A glutamate on one of the target's helices sits in the middle of our site, where both chains of an antibody Fv meet it. The target is a CZB domain-containing protein from Neisseriales. Every structure and binding effect you'll hear about comes from computation, not experiment.

Here is the target: MAKQTERTSRATSLRGFCEVAKVDHLLFKLRVYRVLFGLSKESADDFADHTACRLGKWYYEGEGQHYHDLPGYEQMNTPHLMLHQAVQDSLRLSQQGKRREALAAVRNMEKAGHAVLASLEKMAQAGELAATGK

And here is the starting Fv: VH: QVQLVQSGAEVKKPGASVKVSCKASGYNFTLYFTHWVRQAPGQRPEWMGWINPKSGLTKYSQKFQDRVNLTRDTSASTVFMELINLRFEDTAIYYCIRDDDDNPWGQGTLVTVSS VL: EIVLTQSPLSLPVTLGQPASISCRSSQDLYFYDDYYALNWFQQRPGQSPRRLIYKASNRVSGVPDRFSGSGSGTDFTLRISRVEAEDIGVYYCMQDLQSPYTFGQGTRLEIK

A model of the two together, with the target as the first chain:
Amino acid sequence: MAKQTERTSRATSLRGFCEVAKVDHLLFKLRVYRVLFGLSKESADDFADHTACRLGKWYYEGEGQHYHDLPGYEQMNTPHLMLHQAVQDSLRLSQQGKRREALAAVRNMEKAGHAVLASLEKMAQAGELAATGK
Amino acid sequence: QVQLVQSGAEVKKPGASVKVSCKASGYNFTLYFTHWVRQAPGQRPEWMGWINPKSGLTKYSQKFQDRVNLTRDTSASTVFMELINLRFEDTAIYYCIRDDDDNPWGQGTLVTVSS
Amino acid sequence: EIVLTQSPLSLPVTLGQPASISCRSSQDLYFYDDYYALNWFQQRPGQSPRRLIYKASNRVSGVPDRFSGSGSGTDFTLRISRVEAEDIGVYYCMQDLQSPYTFGQGTRLEIK
Repeated sequence: MAKQTERTSRATSLRGFCEVAKVDHLLFKLRVYRVLFGLSKESADDFADHTACRLGKWYYEGEGQHYHDLPGYEQMNTPHLMLHQAVQDSLRLSQQGKRREALAAVRNMEKAGHAVLASLEKMAQAGELAATGK
Repeated sequence: QVQLVQSGAEVKKPGASVKVSCKASGYNFTLYFTHWVRQAPGQRPEWMGWINPKSGLTKYSQKFQDRVNLTRDTSASTVFMELINLRFEDTAIYYCIRDDDDNPWGQGTLVTVSS
Repeated sequence: EIVLTQSPLSLPVTLGQPASISCRSSQDLYFYDDYYALNWFQQRPGQSPRRLIYKASNRVSGVPDRFSGSGSGTDFTLRISRVEAEDIGVYYCMQDLQSPYTFGQGTRLEIK
């Protein structure tokens, strides 16, 4: 009873973070695209800490570490790092007028972002499955 | 340039312990998990565990869980692998590995356990 | 834990000819979409292993295009379209779907 209630509470919290992270990722991508299309004056330096840090803090230092045994946890590490790198690359290459290379970095950003969210979803599903006893 | 440089070869007696260092350079050490793998002569590689150098969180293979300890010194960008209560079958080359798509390996550290 | 079984364990080949190595997993390595958590490593004599293929079919940057990976579920294949002298060594499959991460027995590629 107590263990089942605790598993349900953890599954709900993880699902909640997963859904927040999906929205954060969409808004983060929109910020990047606005800069690339000349609709924002932000630079690569404006992206370093504010949007990526929430998932990063959760994963590397925070509550995400409680889930390190779930499927998807380990798979999230590399694509999260690649996402940050791809954003920096896309913005810096665009600023240098290297449009073709900036578009390649944007494709890498999309792939890395998808992998992060798929890994989070696997974690959330695994947590929910454990809460049902299955 | 990304490099993982390990400490030198060691000769140990059964029952002793060994601590191998892995110094990282050319990248942000705290953003990548570091894995440890060993390979005994003529055998397949065997995963021992990983460490998150930012938080110190570790995960170990159950085979090694009671005998291995991974630590790090973030100011020195160095990971340490300690293996206690050494046995003859622990004779192997021990590798540290950065967890990413490039997956660079250290040069390896030969640990020989001999009486 | 997930067991990987390679075949053959020894593979003599003629230079310039194709080579094929199989890896069978005790469990489905599916993660999502078309992602299977199966890797191929090459270990040349006297060297540390290096990764050639990740996610079953993706070549690591800098790996020659004569190397390719395929497969799904529990059955995977590494193919070398034209074997060259520098391809001598031992090839391992490895799964990173779940810890403990595990390797196959290895396939020793030798030139006839």

We number sequentially along each chain, with no antibody scheme, and call the antibody's residues heavy or light. That glutamate is target Glu74, which hydrogen-bonds with heavy Trp50 and light Tyr101 and forms a salt bridge with heavy Lys59. On one side, heavy-chain loops cover the target around Tyr59, Tyr60 and Asn77. On the other, the light chain reaches target Gln75 and the helix running from His114 to Lys122. We compare each variant with the reference, the best design so far, beginning with this Fv.

Here's the takeaway for heavy Phe33→Asp: predicted binding deteriorates. In CDR-H1, the phenylalanine lies against target Tyr59, Tyr73 and Asn77, whereas aspartate only grazes Asn77. Contacts also shift in CDR-H2, where heavy Ser55 loses its hydrogen bond to target Gln65. A short, charged side chain is probably a poor substitute for a ring among tyrosines.

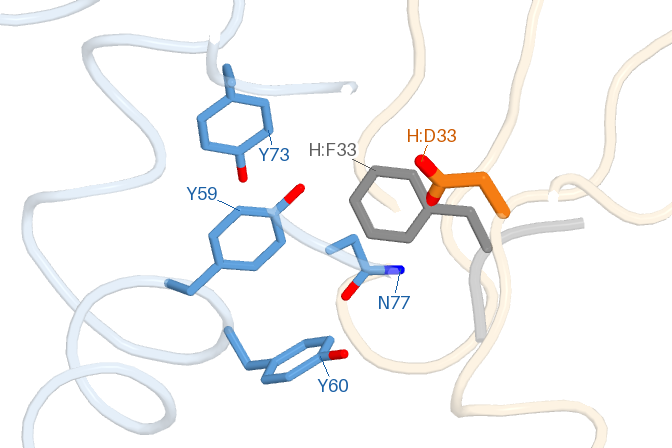
Heavy Phe33→Asp beside target Tyr59, Tyr73 and Asn77, with the old side chain gray, the new one orange and target residues blue. The close-ups each come from a single predicted structure, whose polar contacts are dashed; the description keeps to bonds found in a majority of the models.

As for heavy Tyr32→Glu/light Asp33→Leu, the antibody ends up binding far worse in the prediction. In the reference, the tyrosine rests on target Leu81 and the aspartate hydrogen-bonds to target His114. The variant has no reliable placement on the target. Putting charge beside a leucine could hurt, as could removing a polar partner from a histidine, and we can't separate them.

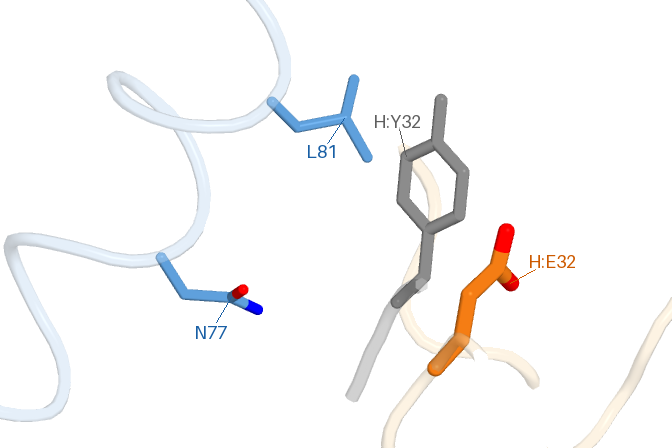
Heavy Tyr32→Glu with target Asn77 and Leu81.

With the reference as the baseline, heavy Leu57→Phe keeps predicted affinity about level. Both side chains lie against target Gln65 and His68. Elsewhere, heavy Ser55 gains a hydrogen bond to the target's Tyr60 backbone, while heavy Asp99 loses its backbone bond to target Thr78. This CDR-H2 position seems to accept either hydrophobic shape, and we keep the leucine.

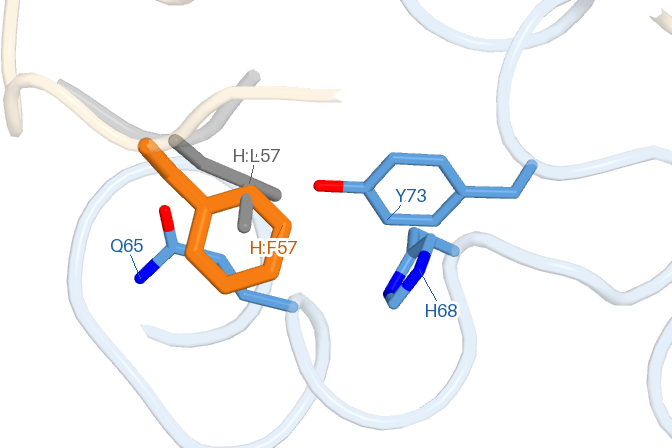
Heavy Leu57→Phe with target Gln65, His68 and Tyr73.

Introducing heavy Phe33→Asp/heavy Asp100→Tyr is expected to lower binding sharply. We again remove the ring from the target's tyrosines, and we add a bulky one in CDR-H3, where the aspartate only brushed target Thr78. No convincing bound arrangement emerges. The drop exceeds that for heavy Phe33→Asp alone, so the new tyrosine appears to compound the damage.

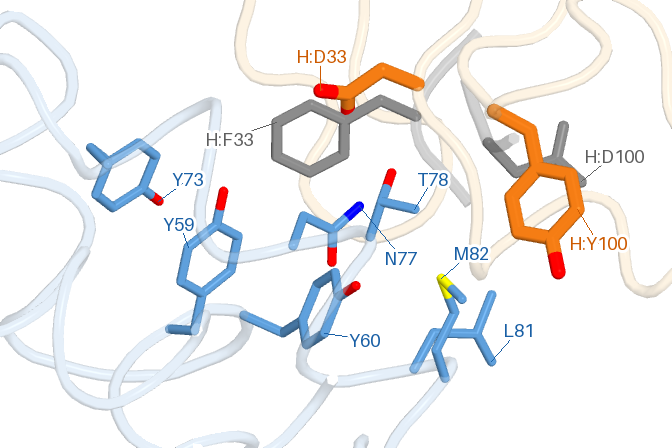
Heavy Phe33→Asp/heavy Asp100→Tyr with target Tyr59, Tyr73, Asn77, Thr78 and Leu81.

With heavy Asn52→Phe/light Phe31→Gln, modelled binding weakens greatly. The new heavy-chain ring settles against target Tyr60, which the asparagine hardly reached. But in CDR-L1, the original phenylalanine spans target Gly72, Gln75, Ser119 and Lys122, with a backbone hydrogen bond to that lysine. Glutamine keeps only a faint contact with Gln75. Losing this broad footprint is a plausible cause, though neither substitution is tried alone.

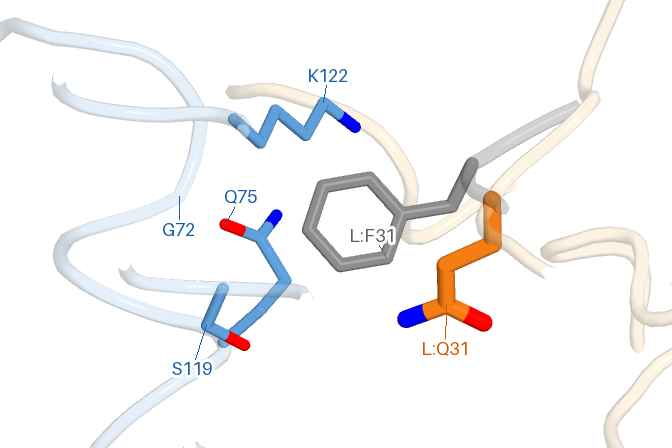
Light Phe31→Gln with target Gly72, Gln75, Ser119 and Lys122.

The heavy Phe33→Leu/heavy Lys54→Asp variant, set against the reference, is predicted to be a much weaker binder. It gives up the CDR-H1 ring and also the CDR-H2 lysine that lies along target Tyr60 and Glu61. Its position on the target is too uncertain for us to read contacts. Chemically, we might suspect both lost aromatic packing and repulsion between the new aspartate and Glu61.

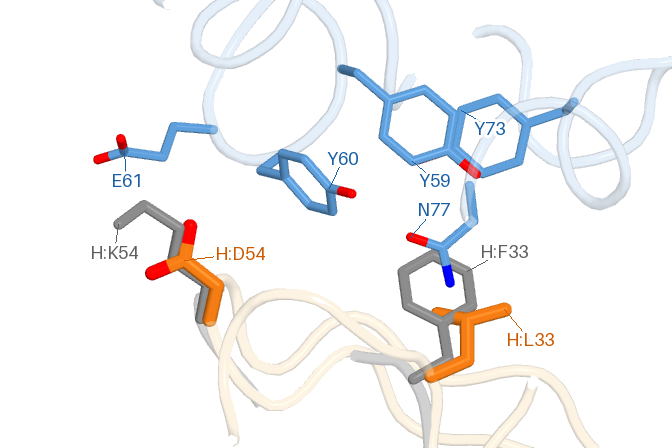
Heavy Phe33→Leu/heavy Lys54→Asp, laid onto the earlier design's pose, with target Tyr59, Tyr60, Glu61, Tyr73 and Asn77.

Here's the takeaway for heavy Lys54→Asn/light Tyr32→Asp: computed binding deteriorates badly. Asparagine scarcely reaches target Tyr60 and Glu61. The light-chain tyrosine covered target His114, Ala115 and Ala118, and aspartate retains only Ala118. Next door, light Asp33 loses its hydrogen bond to His114. Both replacements are shorter and cover less surface, which may explain why a few new contacts elsewhere don't compensate.

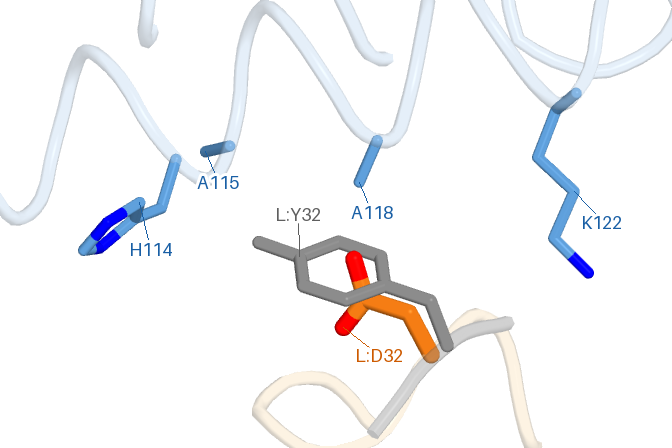
Light Tyr32→Asp with target His114, Ala115, Ala118 and Lys122.

As for heavy Lys54→Tyr, the antibody ends up binding better, by prediction. The lysine lay along target Tyr60 and Glu61 without forming a salt bridge. Tyrosine keeps the Tyr60 contact, extends to target Thr51 and hydrogen-bonds to Glu61. Nearby, heavy Phe33 gains contact with target Glu74, and heavy Leu57 with target Tyr73. A ring tipped with a hydroxyl seems well matched to this partly aromatic, partly acidic patch. This variant becomes our reference.

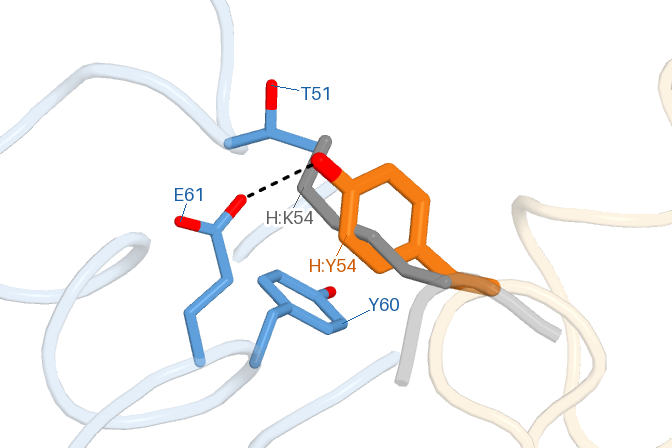
Heavy Lys54→Tyr with target Thr51, Tyr60 and Glu61.

Measured against that new baseline, heavy Tyr32→Ala leaves predicted affinity essentially unchanged. The contact with target Leu81 disappears, and alanine just skims target Asn77. So a visible contact needn't contribute much. This also suggests that the earlier heavy Tyr32→Glu/light Asp33→Leu variant suffered from something beyond the missing ring. The reference keeps its tyrosine.

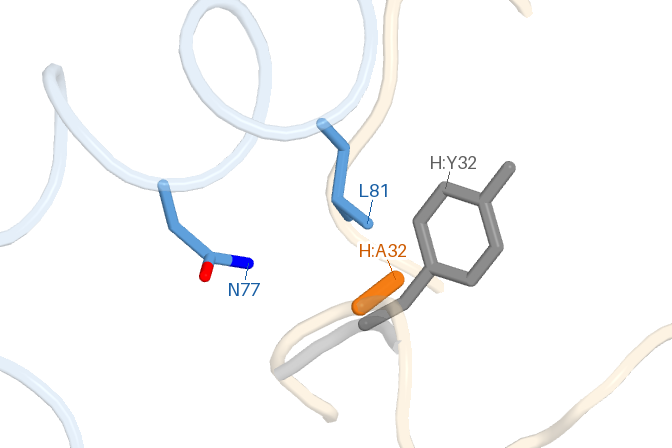
Heavy Tyr32→Ala with target Asn77 and Leu81.

Introducing heavy Phe33→Ser lowers modelled binding steeply. In this reference the ring sits against target Tyr59, Glu74 and Asn77, and serine manages only a slight touch on Asn77. Heavy Leu31 also loses a backbone hydrogen bond to Asn77, and heavy Trp50 loses contact with target Tyr73. Serine is uncharged, so missing bulk looks sufficient to cause trouble here.

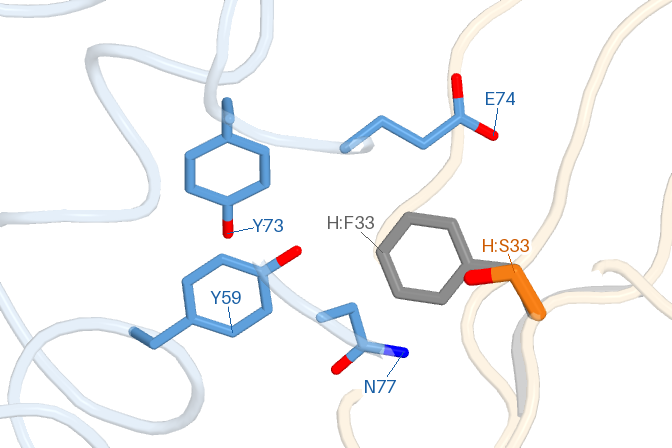
Heavy Phe33→Ser with target Tyr59, Tyr73, Glu74 and Asn77.

With light Tyr35→Met/light Asp96→Tyr, predicted binding weakens. Methionine gives up the tyrosine's marginal contact with target Gln75. In CDR-L3, the hydrogen bond from light position 96 to Gln75 survives, as a backbone bond can when the side chain changes. Light Phe31, however, loses its backbone bond to target Lys122. CDR-L1 may be disturbed, but the contacts don't tell us which substitution is responsible.

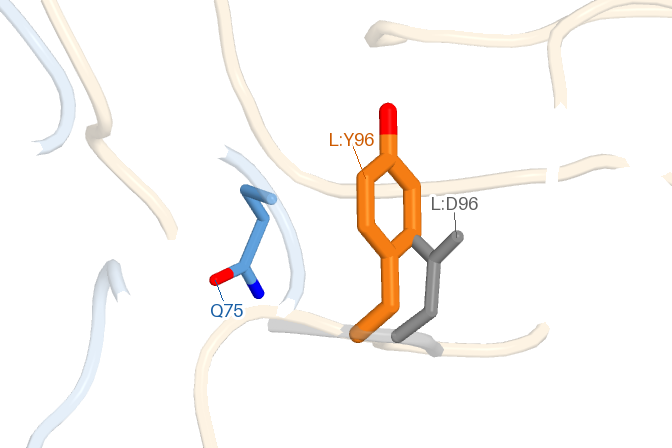
Light Asp96→Tyr with target Gln75.

The heavy Phe33→Leu variant, set against the reference, is computed to be a weaker binder. Leucine holds on to target Glu74 but loses Tyr59 and Asn77. It costs less than serine did in the same background, yet hydrophobicity alone apparently isn't enough. The breadth of the flat ring probably lets it touch all these neighbors together.

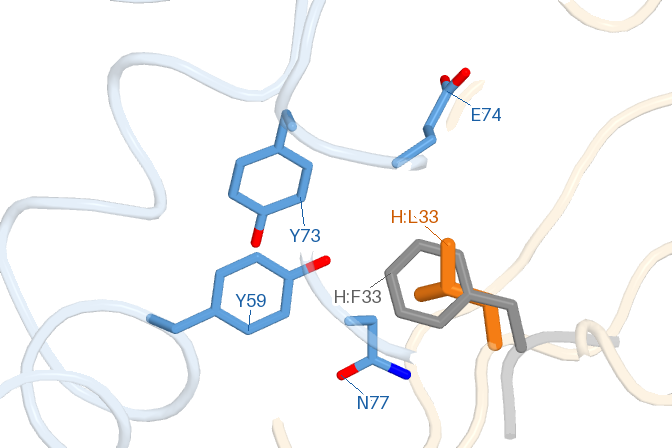
Heavy Phe33→Leu with target Tyr59, Tyr73, Glu74 and Asn77.

Here's the takeaway for heavy Tyr54→Thr/light Ser99→Gly: we expect binding to deteriorate severely. Threonine still touches target Glu61, but the hydrogen bond is gone, along with the contacts to Thr51 and Tyr60. The neighboring contacts that arrived with the tyrosine vanish too. Light position 99 stays at the fringe of target Glu74 either way. The contacts therefore point toward the heavy-chain substitution, although glycine could also loosen CDR-L3.

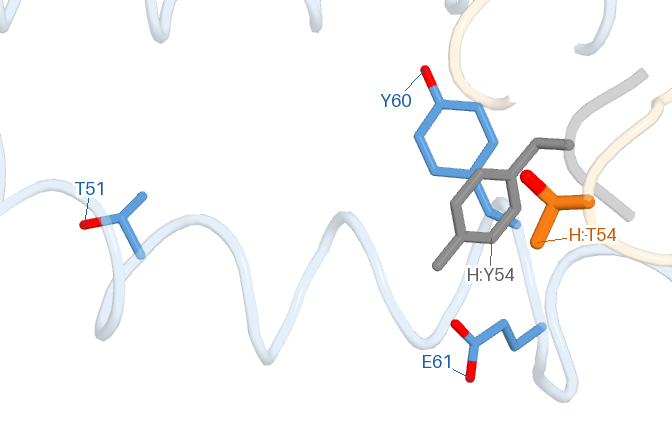
Heavy Tyr54→Thr with target Thr51, Tyr60 and Glu61.

As for heavy Trp50→Arg/light Tyr101→Asn, the antibody is predicted to end up binding far worse. Tryptophan lies against target Tyr73 and Glu74 and hydrogen-bonds to the glutamate. Arginine makes a salt bridge to Glu74 and bonds to the target's His68 backbone, but heavy Lys59 loses its own bridge, and heavy Asp99 now sits close to the like-charged Glu74. The light-chain asparagine gives up what little contact the tyrosine had in this reference. We seem to have traded one salt bridge for another while stripping away aromatic cover.

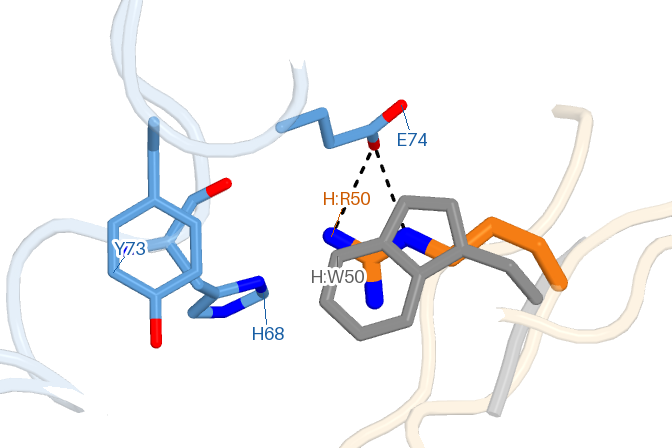
Heavy Trp50→Arg with target His68, Tyr73 and Glu74.

With the reference as the baseline, heavy Ser55→Gly/heavy Leu57→Gln greatly lowers computed affinity. Serine was only just in reach of target Tyr60 and Gln65, and glycine makes no lasting contact. Glutamine finds a hydrogen bond to the Tyr60 backbone, but abandons the leucine's contacts with target Gln65, His68 and Tyr73. Since phenylalanine was tolerated there, lost hydrophobic packing is a reasonable suspect, as is a more flexible CDR-H2.

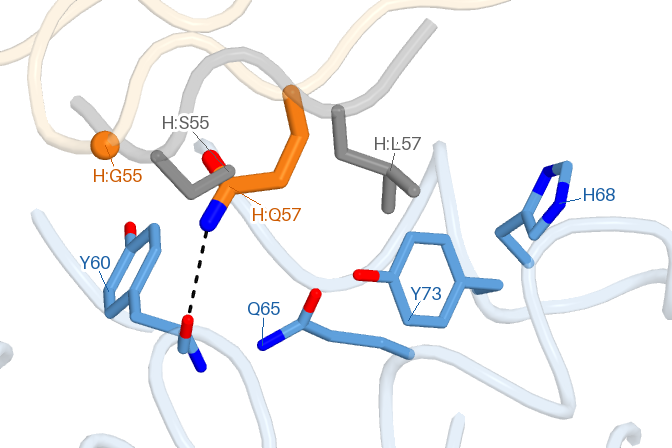
Heavy Ser55→Gly/heavy Leu57→Gln with target Tyr60, Gln65, His68 and Tyr73.

Introducing heavy Leu31→Ser/heavy Ser55→Asn is predicted to raise binding to the target. At heavy position 31, serine drops the contact with target His50 but preserves the Leu81 contact and the backbone bond to Asn77. At heavy position 55, asparagine turns marginal contacts into hydrogen bonds with the target's Tyr60 backbone and Gln65, while heavy Leu57 lets go of Gln65. The amide's extra reach is an attractive explanation, but these substitutions come together, and we carry both forward.

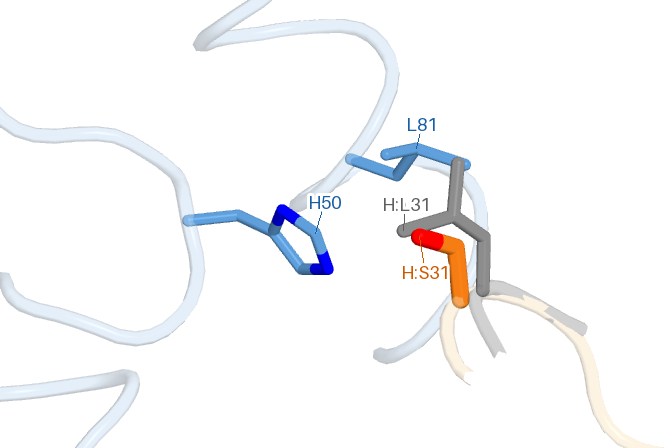
Heavy Leu31→Ser with target His50 and Leu81.

That makes our best design heavy Leu31→Ser/heavy Lys54→Tyr/heavy Ser55→Asn, with the light chain unchanged. It is predicted to bind far better than the starting Fv, and its interface is modelled with confidence.

Here is its sequence: VH: QVQLVQSGAEVKKPGASVKVSCKASGYNFTSYFTHWVRQAPGQRPEWMGWINPYNGLTKYSQKFQDRVNLTRDTSASTVFMELINLRFEDTAIYYCIRDDDDNPWGQGTLVTVSS VL: EIVLTQSPLSLPVTLGQPASISCRSSQDLYFYDDYYALNWFQQRPGQSPRRLIYKASNRVSGVPDRFSGSGSGTDFTLRISRVEAEDIGVYYCMQDLQSPYTFGQGTRLEIK

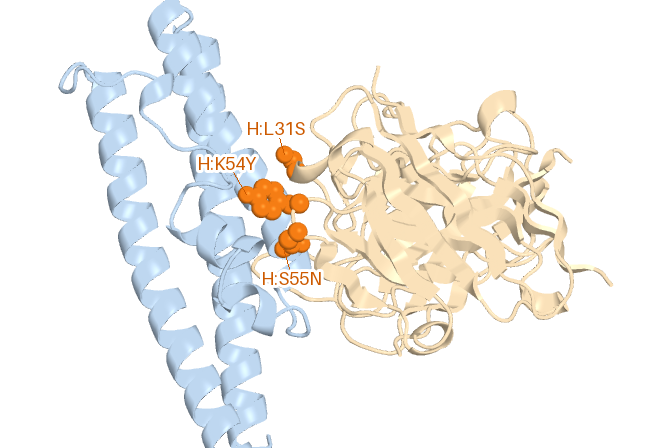
The whole final complex, with the target pale blue, the antibody pale orange and side chains that differ from the start as orange spheres.

So what does this target want? The clearest predictions favor phenylalanine at heavy 33, against target Tyr59, Glu74 and Asn77, and tyrosine at heavy 54, covering target Thr51 and Tyr60 while bonding to Glu61. Heavy 57 accepts leucine or phenylalanine, and heavy 32 can shrink to alanine.

On the evidence of paired substitutions, the predictions also favor asparagine at heavy 55 together with serine at heavy 31, and keeping heavy Trp50, heavy Lys59 and light Tyr101 around target Glu74. They likewise favor rings at light 31 and 32 against the target's His114 to Lys122 helix, with light Asp33 as a partner for His114. The best design also retains backbone bonds from CDR-L3 to target Gln75 and from CDR-H3 to target Thr78.

What they disfavor is a smaller side chain at heavy 33, a short polar one at heavy 54, and giving up broad packing in exchange for an isolated hydrogen bond or salt bridge.